# Side-chain substitutions in a minibinder against a Flavobacterium Crp/Fnr regulator

The target is a Crp/Fnr family transcriptional regulator from Flavobacterium, or possibly one domain of it: MNAPKELNLWANLRNPDEIYSERITIQRDEYLVAEGMVDQYLYMVEEGAFKIFYITEYQEQIIRFGYPDSIMNSPVSFFTGAPSEFYIQALKKSVVLRIHRNDFYEYIKQNSTFLLQYTQALEAIVTQLITRETDLLTVSPTERYQRVFKRSPQLFQHIPAKYIASYLRMTPETFSRIRAQK

The starting binder is a 70-residue miniprotein: NEKEEREIYERFARVMRRQLLAFRNSSSSRKKAKKDDDDDDDDDEDDRFVERSARRYMRRNGYIDDDDDE

Structure prediction before any mutation:
Amino acid sequence: MNAPKELNLWANLRNPDEIYSERITIQRDEYLVAEGMVDQYLYMVEEGAFKIFYITEYQEQIIRFGYPDSIMNSPVSFFTGAPSEFYIQALKKSVVLRIHRNDFYEYIKQNSTFLLQYTQALEAIVTQLITRETDLLTVSPTERYQRVFKRSPQLFQHIPAKYIASYLRMTPETFSRIRAQK
Amino acid sequence: NEKEEREIYERFARVMRRQLLAFRNSSSSRKKAKKDDDDDDDDDEDDRFVERSARRYMRRNGYIDDDDDE
């Protein structure tokens, strides 16, 4: 979540004149992050779409998505250097900017406004996790759809329907029926 | 070092191959699952995809040389 107009950490991280970052093009189905590998980069999506997931007995469990303007990482690996528990995989040809954790922390130390903005983003992420847990406890598929559509309409613009259906814990057929109603 | 590079490649390849198998069994290939024992062409394509993806991952992260930087 971004701060008011004066100084914007997230906009600055996208500007190579402000901070060292790398632009990466990644092909459909290729991985930014794989389970078991250490990855201490923060990724900012410019184009494309990603799924963030783990695998249980040959079944993908979608955690969240990335699409233009999303900020992504594997949190445990990013924060602690432990091997990632998740995959981050491109759903189509994509472009991201990445910055290493060390460079990112050095940058946010320069100004307390940046540190505040990072703290606010962490608070927003915690809130989103709680809200997603509530989505999953909601029994009605139509209500799950409505809650997520209202909260994250951009997700529906960037993510293929089959992954959205999986994210909402419903079949593609049920998803299609509900989407057609409104 | 070269031992570390090989370990990263093998781990990456193993994980990707398991995901490809899960994808074929549960999502987009359900309709075509009626052919169980055909694995020649699929294995070759999977192997090439895994190798290309692993090499791009390792090159991007500095584990191997960047020979064809464009």

The site comprises target strands bearing Ile24, Phe53, Ile55, Glu60, Tyr87 and Arg98, among others, and loops that include Glu30, Tyr31, Glu35, Met37 and Tyr58. All structures and binding outcomes here come from computation, not measurement. Each variant is made from the best design so far, the incumbent, and compared with it. The starting binder cannot be placed reliably on the target.

1. Ala22Val enlarges a small side chain in the binder's first helix, where no contacts can yet be assigned. The substitution leaves predicted affinity about the same. The binding mode remains uncertain, and the incumbent stays.

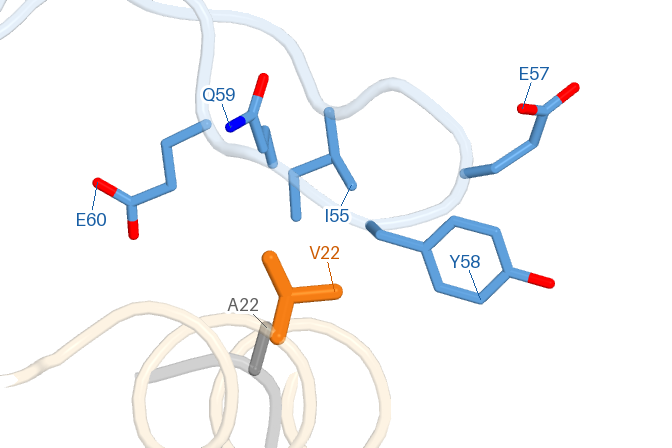
Ala22Val near target Ile55, Tyr58 and Gln59, with the old side chain gray, the new one orange and target residues blue. Dashes in these pictures mark polar contacts in a single prediction; the description keeps to bonds found in a majority of the models.

2. Arg56Ile replaces a positive charge in the second helix, also without known partners, with a branched hydrocarbon. Relative to the incumbent, predicted binding deteriorates. Neither design has a dependable pose to explain the loss, and arginine is kept.

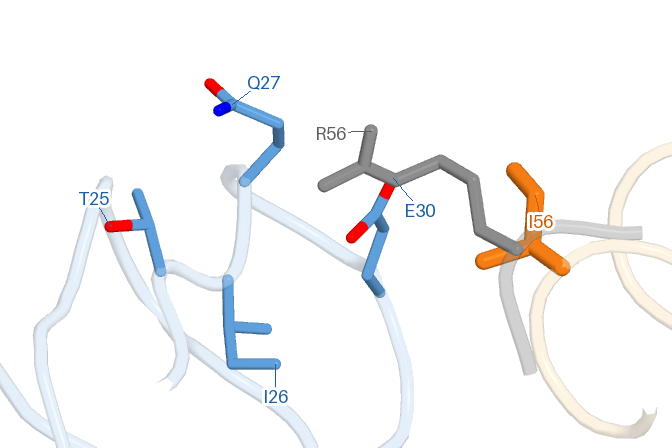
Arg56Ile near target Ile26, Gln27 and Glu30.

3. Ser26Asp puts a negative charge on the first helix, at a serine whose contacts are undefined. Here computed binding holds roughly steady. The complex is still unsettled, and the substitution is set aside.

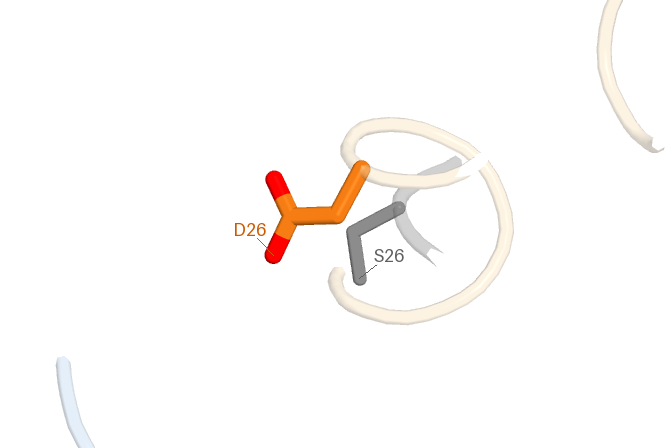
Ser26Asp, with the old binder laid onto the new pose and no target residue close enough to draw.

4. Ser53Arg/Arg60Leu adds one arginine to the second helix and removes another; neither original residue has assignable contacts. The predicted affinity of this variant trails the incumbent's. With no reliable pose, the loss cannot be traced to either substitution, and both are dropped.

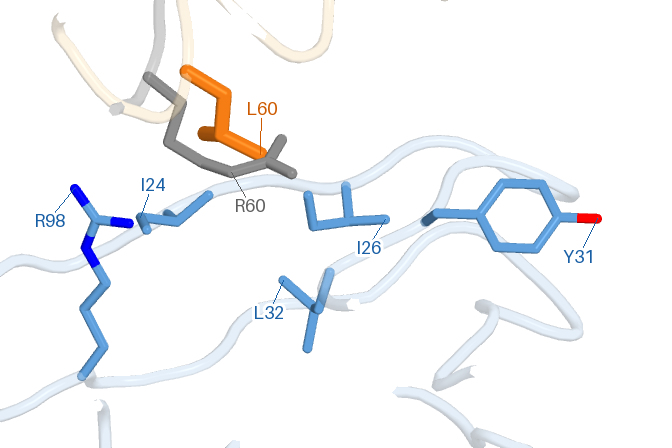
Arg60Leu near target Ile24, Ile26, Tyr31 and Arg98.

5. Met16Val shortens a flexible hydrophobic side chain in the first helix, again with no established partner. The substitution raises predicted affinity greatly, and the variant becomes the incumbent. The binder now adopts a well-defined pose, with Val16 against target Tyr31. Compact valine probably lets the helix settle beside the aromatic ring where the longer methionine does not.

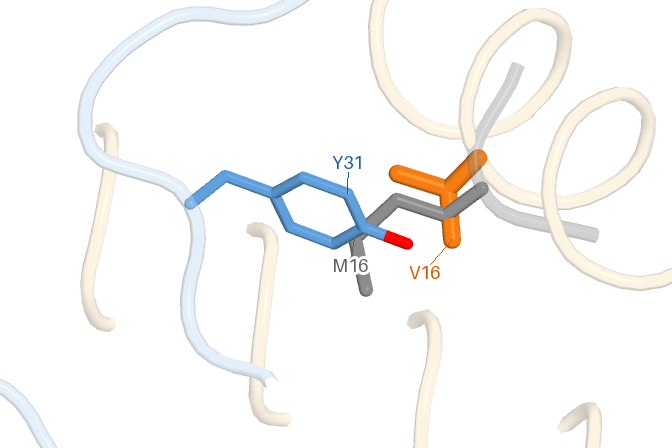
Met16Val beside target Tyr31.

6. Gln19Arg/Lys31Ala alters the first helix and the binder's loop. Gln19 hydrogen-bonds to target Tyr31, Glu60 and Gln89 and lies against Tyr31, Phe53, Ile55 and Tyr87, whereas binder Lys31 has no lasting contact. Relative to the incumbent, predicted binding deteriorates sharply, and the pair is discarded. The defined pose is lost. A long, charged arginine may fit poorly in this enclosed, aromatic site, although the substitutions are not tested separately.

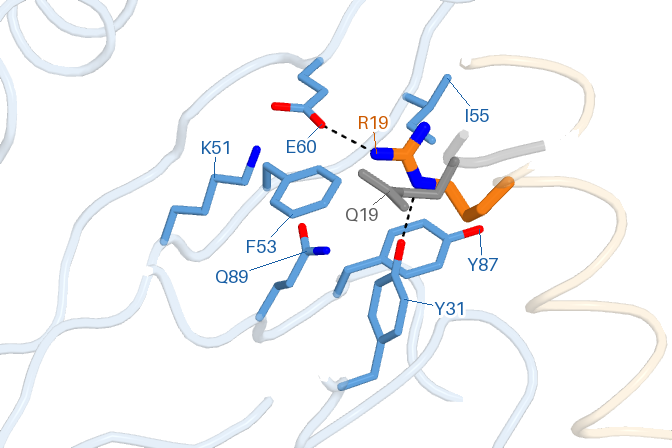
Gln19Arg among target Tyr31, Phe53, Ile55, Glu60, Tyr87 and Gln89.

7. Arg60Asn shortens and neutralizes a second-helix residue. Binder Arg60 rests on target Ile24, forms a salt bridge with Glu30 and hydrogen-bonds to the backbone of Tyr31. Its own backbone bonds to target Arg98, whose like charge lies close by. Here computed binding falls steeply, so arginine stays. The variant has no dependable pose. Asparagine presumably lacks the reach and charge to keep the side-chain contacts, a loss that outweighs any relief from repulsion.

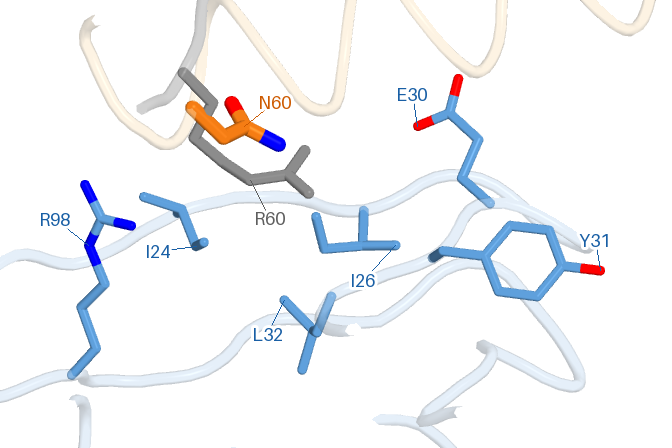
Arg60Asn near target Ile24, Glu30, Tyr31 and Arg98.

8. Ala22Gln places a longer, polar side chain where the binder's methyl group meets target Ile55 and Gln59. The predicted affinity trails the incumbent's by a wide margin, and alanine is retained. The binder can no longer be placed with confidence. Glutamine is likely too long for this close approach, and its amide is a poor partner for isoleucine.

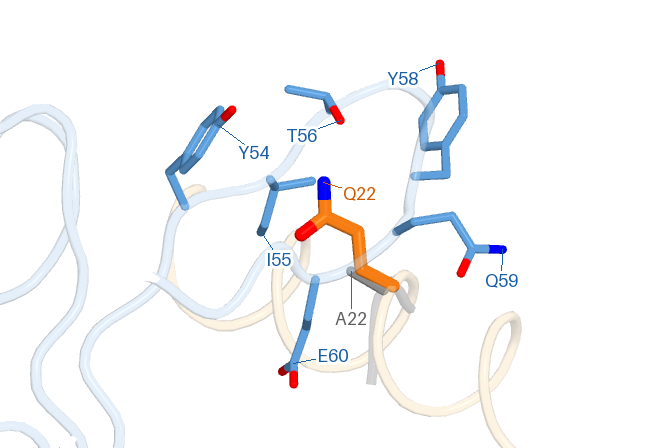
Ala22Gln laid onto the earlier design's pose, near target Ile55, Tyr58 and Gln59.

9. Gln19His exchanges an amide for an imidazole ring at the binder position that hydrogen-bonds to target Tyr31, Glu60 and Gln89. The substitution raises predicted affinity and is carried forward. His19 gives up the bond to Gln89 but keeps the other two, and still packs against target Tyr31, Phe53, Ile55 and Tyr87. Elsewhere, binder Arg60 gains contact with target Leu32, while binder Phe23 loses its packing on target Glu60. A flat, rigid ring that can still hydrogen-bond plausibly suits the aromatic surroundings better than a flexible amide.

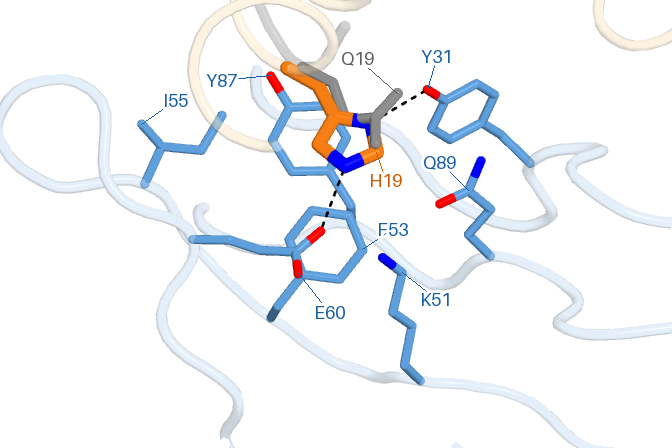
Gln19His among target Tyr31, Phe53, Ile55, Glu60 and Tyr87.

10. Val15Ala/Phe23Met trims two first-helix residues. Val15 packs against target Glu35 and Tyr87, and its backbone hydrogen-bonds to that tyrosine; Phe23 only grazes target Lys51, Glu60 and Tyr163. Relative to the incumbent, predicted binding improves, and both substitutions are adopted. Ala15 keeps valine's contacts, and Met23 merely brushes target Glu60. Binder Ile8 and Phe12 now reach target Met37, although binder Arg60 leaves target Leu32. Reduced bulk may let the helix lie closer, but neither substitution can be credited alone.

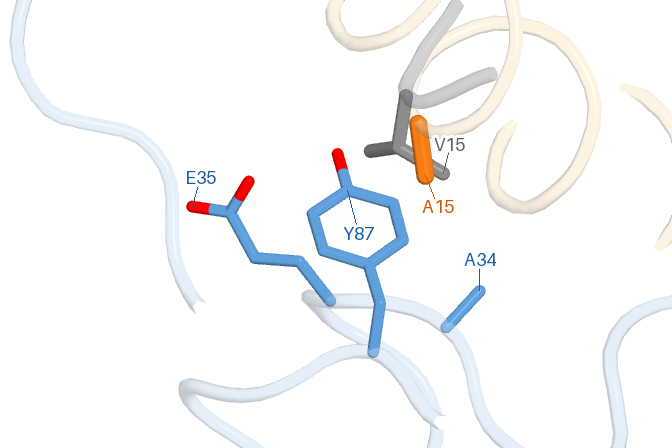
Val15Ala beside target Ala34, Glu35 and Tyr87.

11. Ala22Val/Asp40Glu enlarges one residue in each helix. Ala22 now touches target Ile55 and Tyr58, while Asp40 has no steady partner. Here computed binding stays about level, and the incumbent stands. Glu40 also finds no partner, and Val22 adds contact with target Gln59. However, binder Arg18 loses its hydrogen bond to the backbone of target Ile55, and binder His19 and Asn25 lose packing on target Glu60 and Tyr58, respectively. The gain and losses appear to cancel.

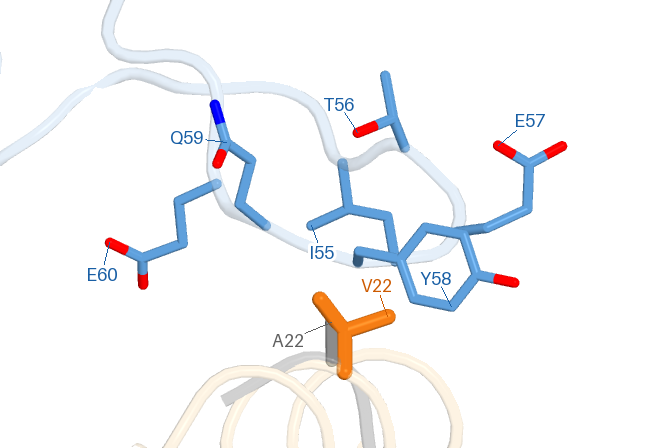
Ala22Val near target Ile55, Tyr58, Gln59 and Glu60.

12. Ser26Gln lengthens a polar first-helix residue that lies against target Gln59. The predicted affinity roughly equals the incumbent's, so serine stays. Gln26 keeps that contact, packs on target Glu60 and hydrogen-bonds to its backbone. The new bond may do little more than repay the cost of ordering and desolvating a longer side chain.

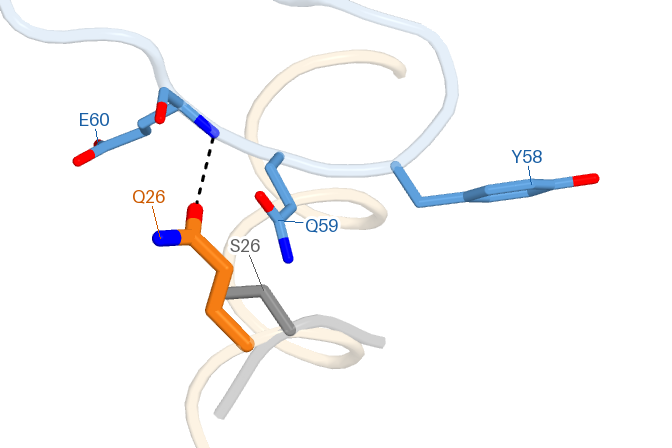
Ser26Gln near target Tyr58, Gln59 and Glu60.

13. Lys32Pro restricts the backbone of the binder's loop, at a lysine with no persistent target contact. The substitution leaves predicted affinity essentially unchanged and is not kept. Proline makes no steady contact either, which suggests that this position contributes little to recognition.

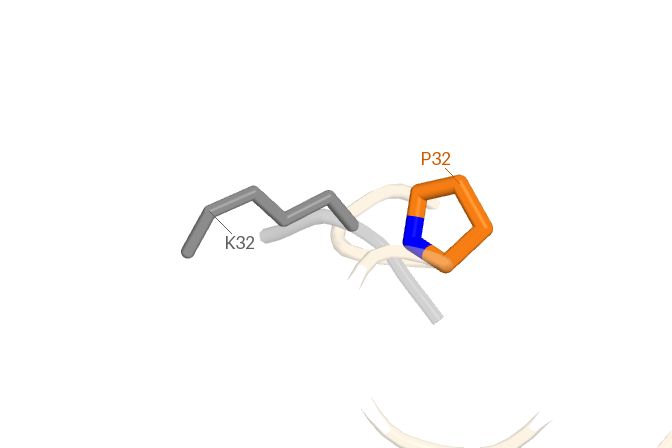
Lys32Pro, with no target residue close enough to draw.

14. Ala22Val is now made alone, replacing the methyl group that sits against target Ile55 and Tyr58. Predicted binding remains near that of the incumbent, which is retained. Val22 additionally reaches target Glu57 and Gln59, but binder Arg18 again loses its bond to target Ile55, and binder His19 its packing on target Glu60. Valine seems to gain contacts by nudging its neighbors away from theirs.

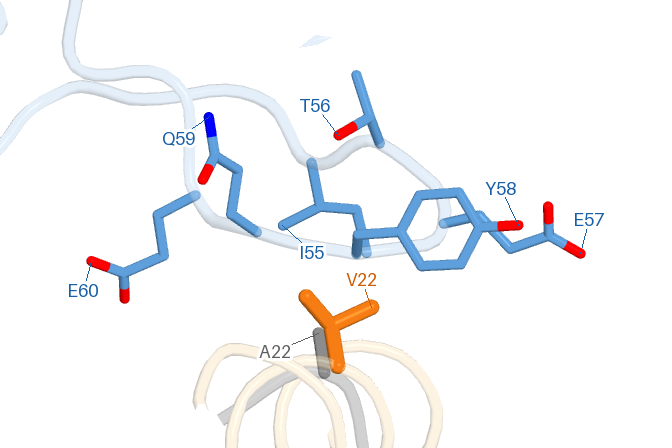
Ala22Val near target Ile55, Glu57, Tyr58 and Gln59.

15. Ile8Val/Ala22Val shrinks one first-helix residue and enlarges another. Ile8 packs on target Met37, and Ala22 on target Ile55 and Tyr58. Here computed binding holds about steady, and neither substitution is adopted. Val8 only skims the methionine, while Val22 makes the same trade as in variant 14. Full packing at position 8 is apparently dispensable.

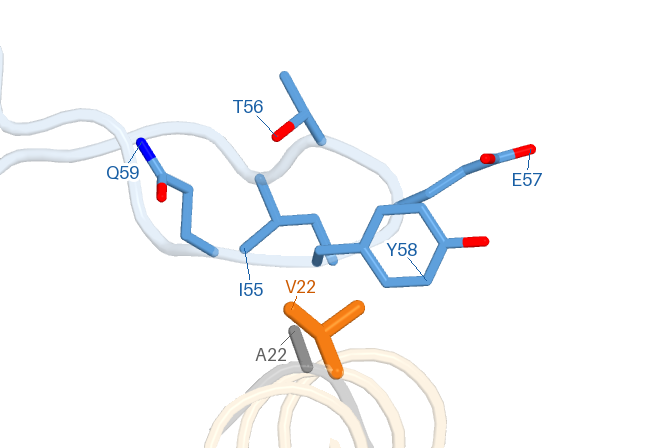
Ala22Val beside target Ile55, Glu57, Tyr58 and Gln59.

The best design is variant 10, which carries Val15Ala/Met16Val/Gln19His/Phe23Met and is predicted to bind far better than the starting binder, through a confidently modelled interface: NEKEEREIYERFARAVRRHLLAMRNSSSSRKKAKKDDDDDDDDDEDDRFVERSARRYMRRNGYIDDDDDE

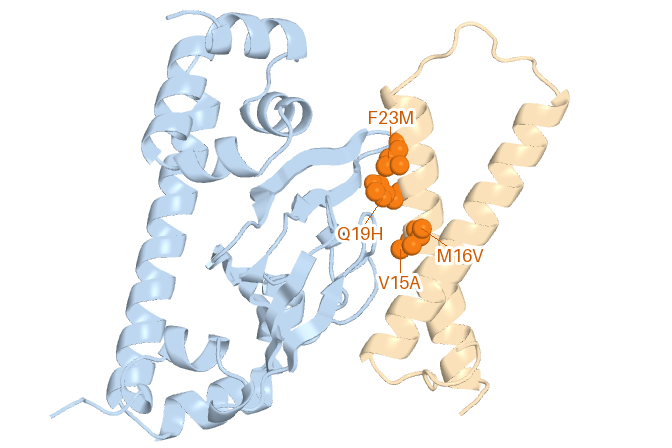
The final complex, with the target pale blue, the binder pale orange and side chains that differ from the start as orange spheres.

Against this target, the predictions favor a first helix that presents compact side chains around one hydrogen-bonding ring. Binder position 16 prefers valine to methionine beside target Tyr31. Position 19 prefers histidine, which nestles among target Tyr31, Phe53, Ile55 and Tyr87 while bonding to Tyr31 and Glu60. Position 22, facing target Ile55, accepts alanine or valine. Ala15 and Met23 are favored as a pair, and accompany the packing of binder Ile8 and Phe12 on target Met37.

Long, positive side chains suit the site's acidic residues. Binder Arg60 and Arg56 both form salt bridges with target Glu30, and binder Arg18 pairs with target Glu35, though it is never varied. The predictions disfavor removing either second-helix arginine, placing glutamine at 22 and, probably, placing arginine at 19. Extra contacts from binder positions 22 and 26, or stiffening the loop at 32, bring no expected gain.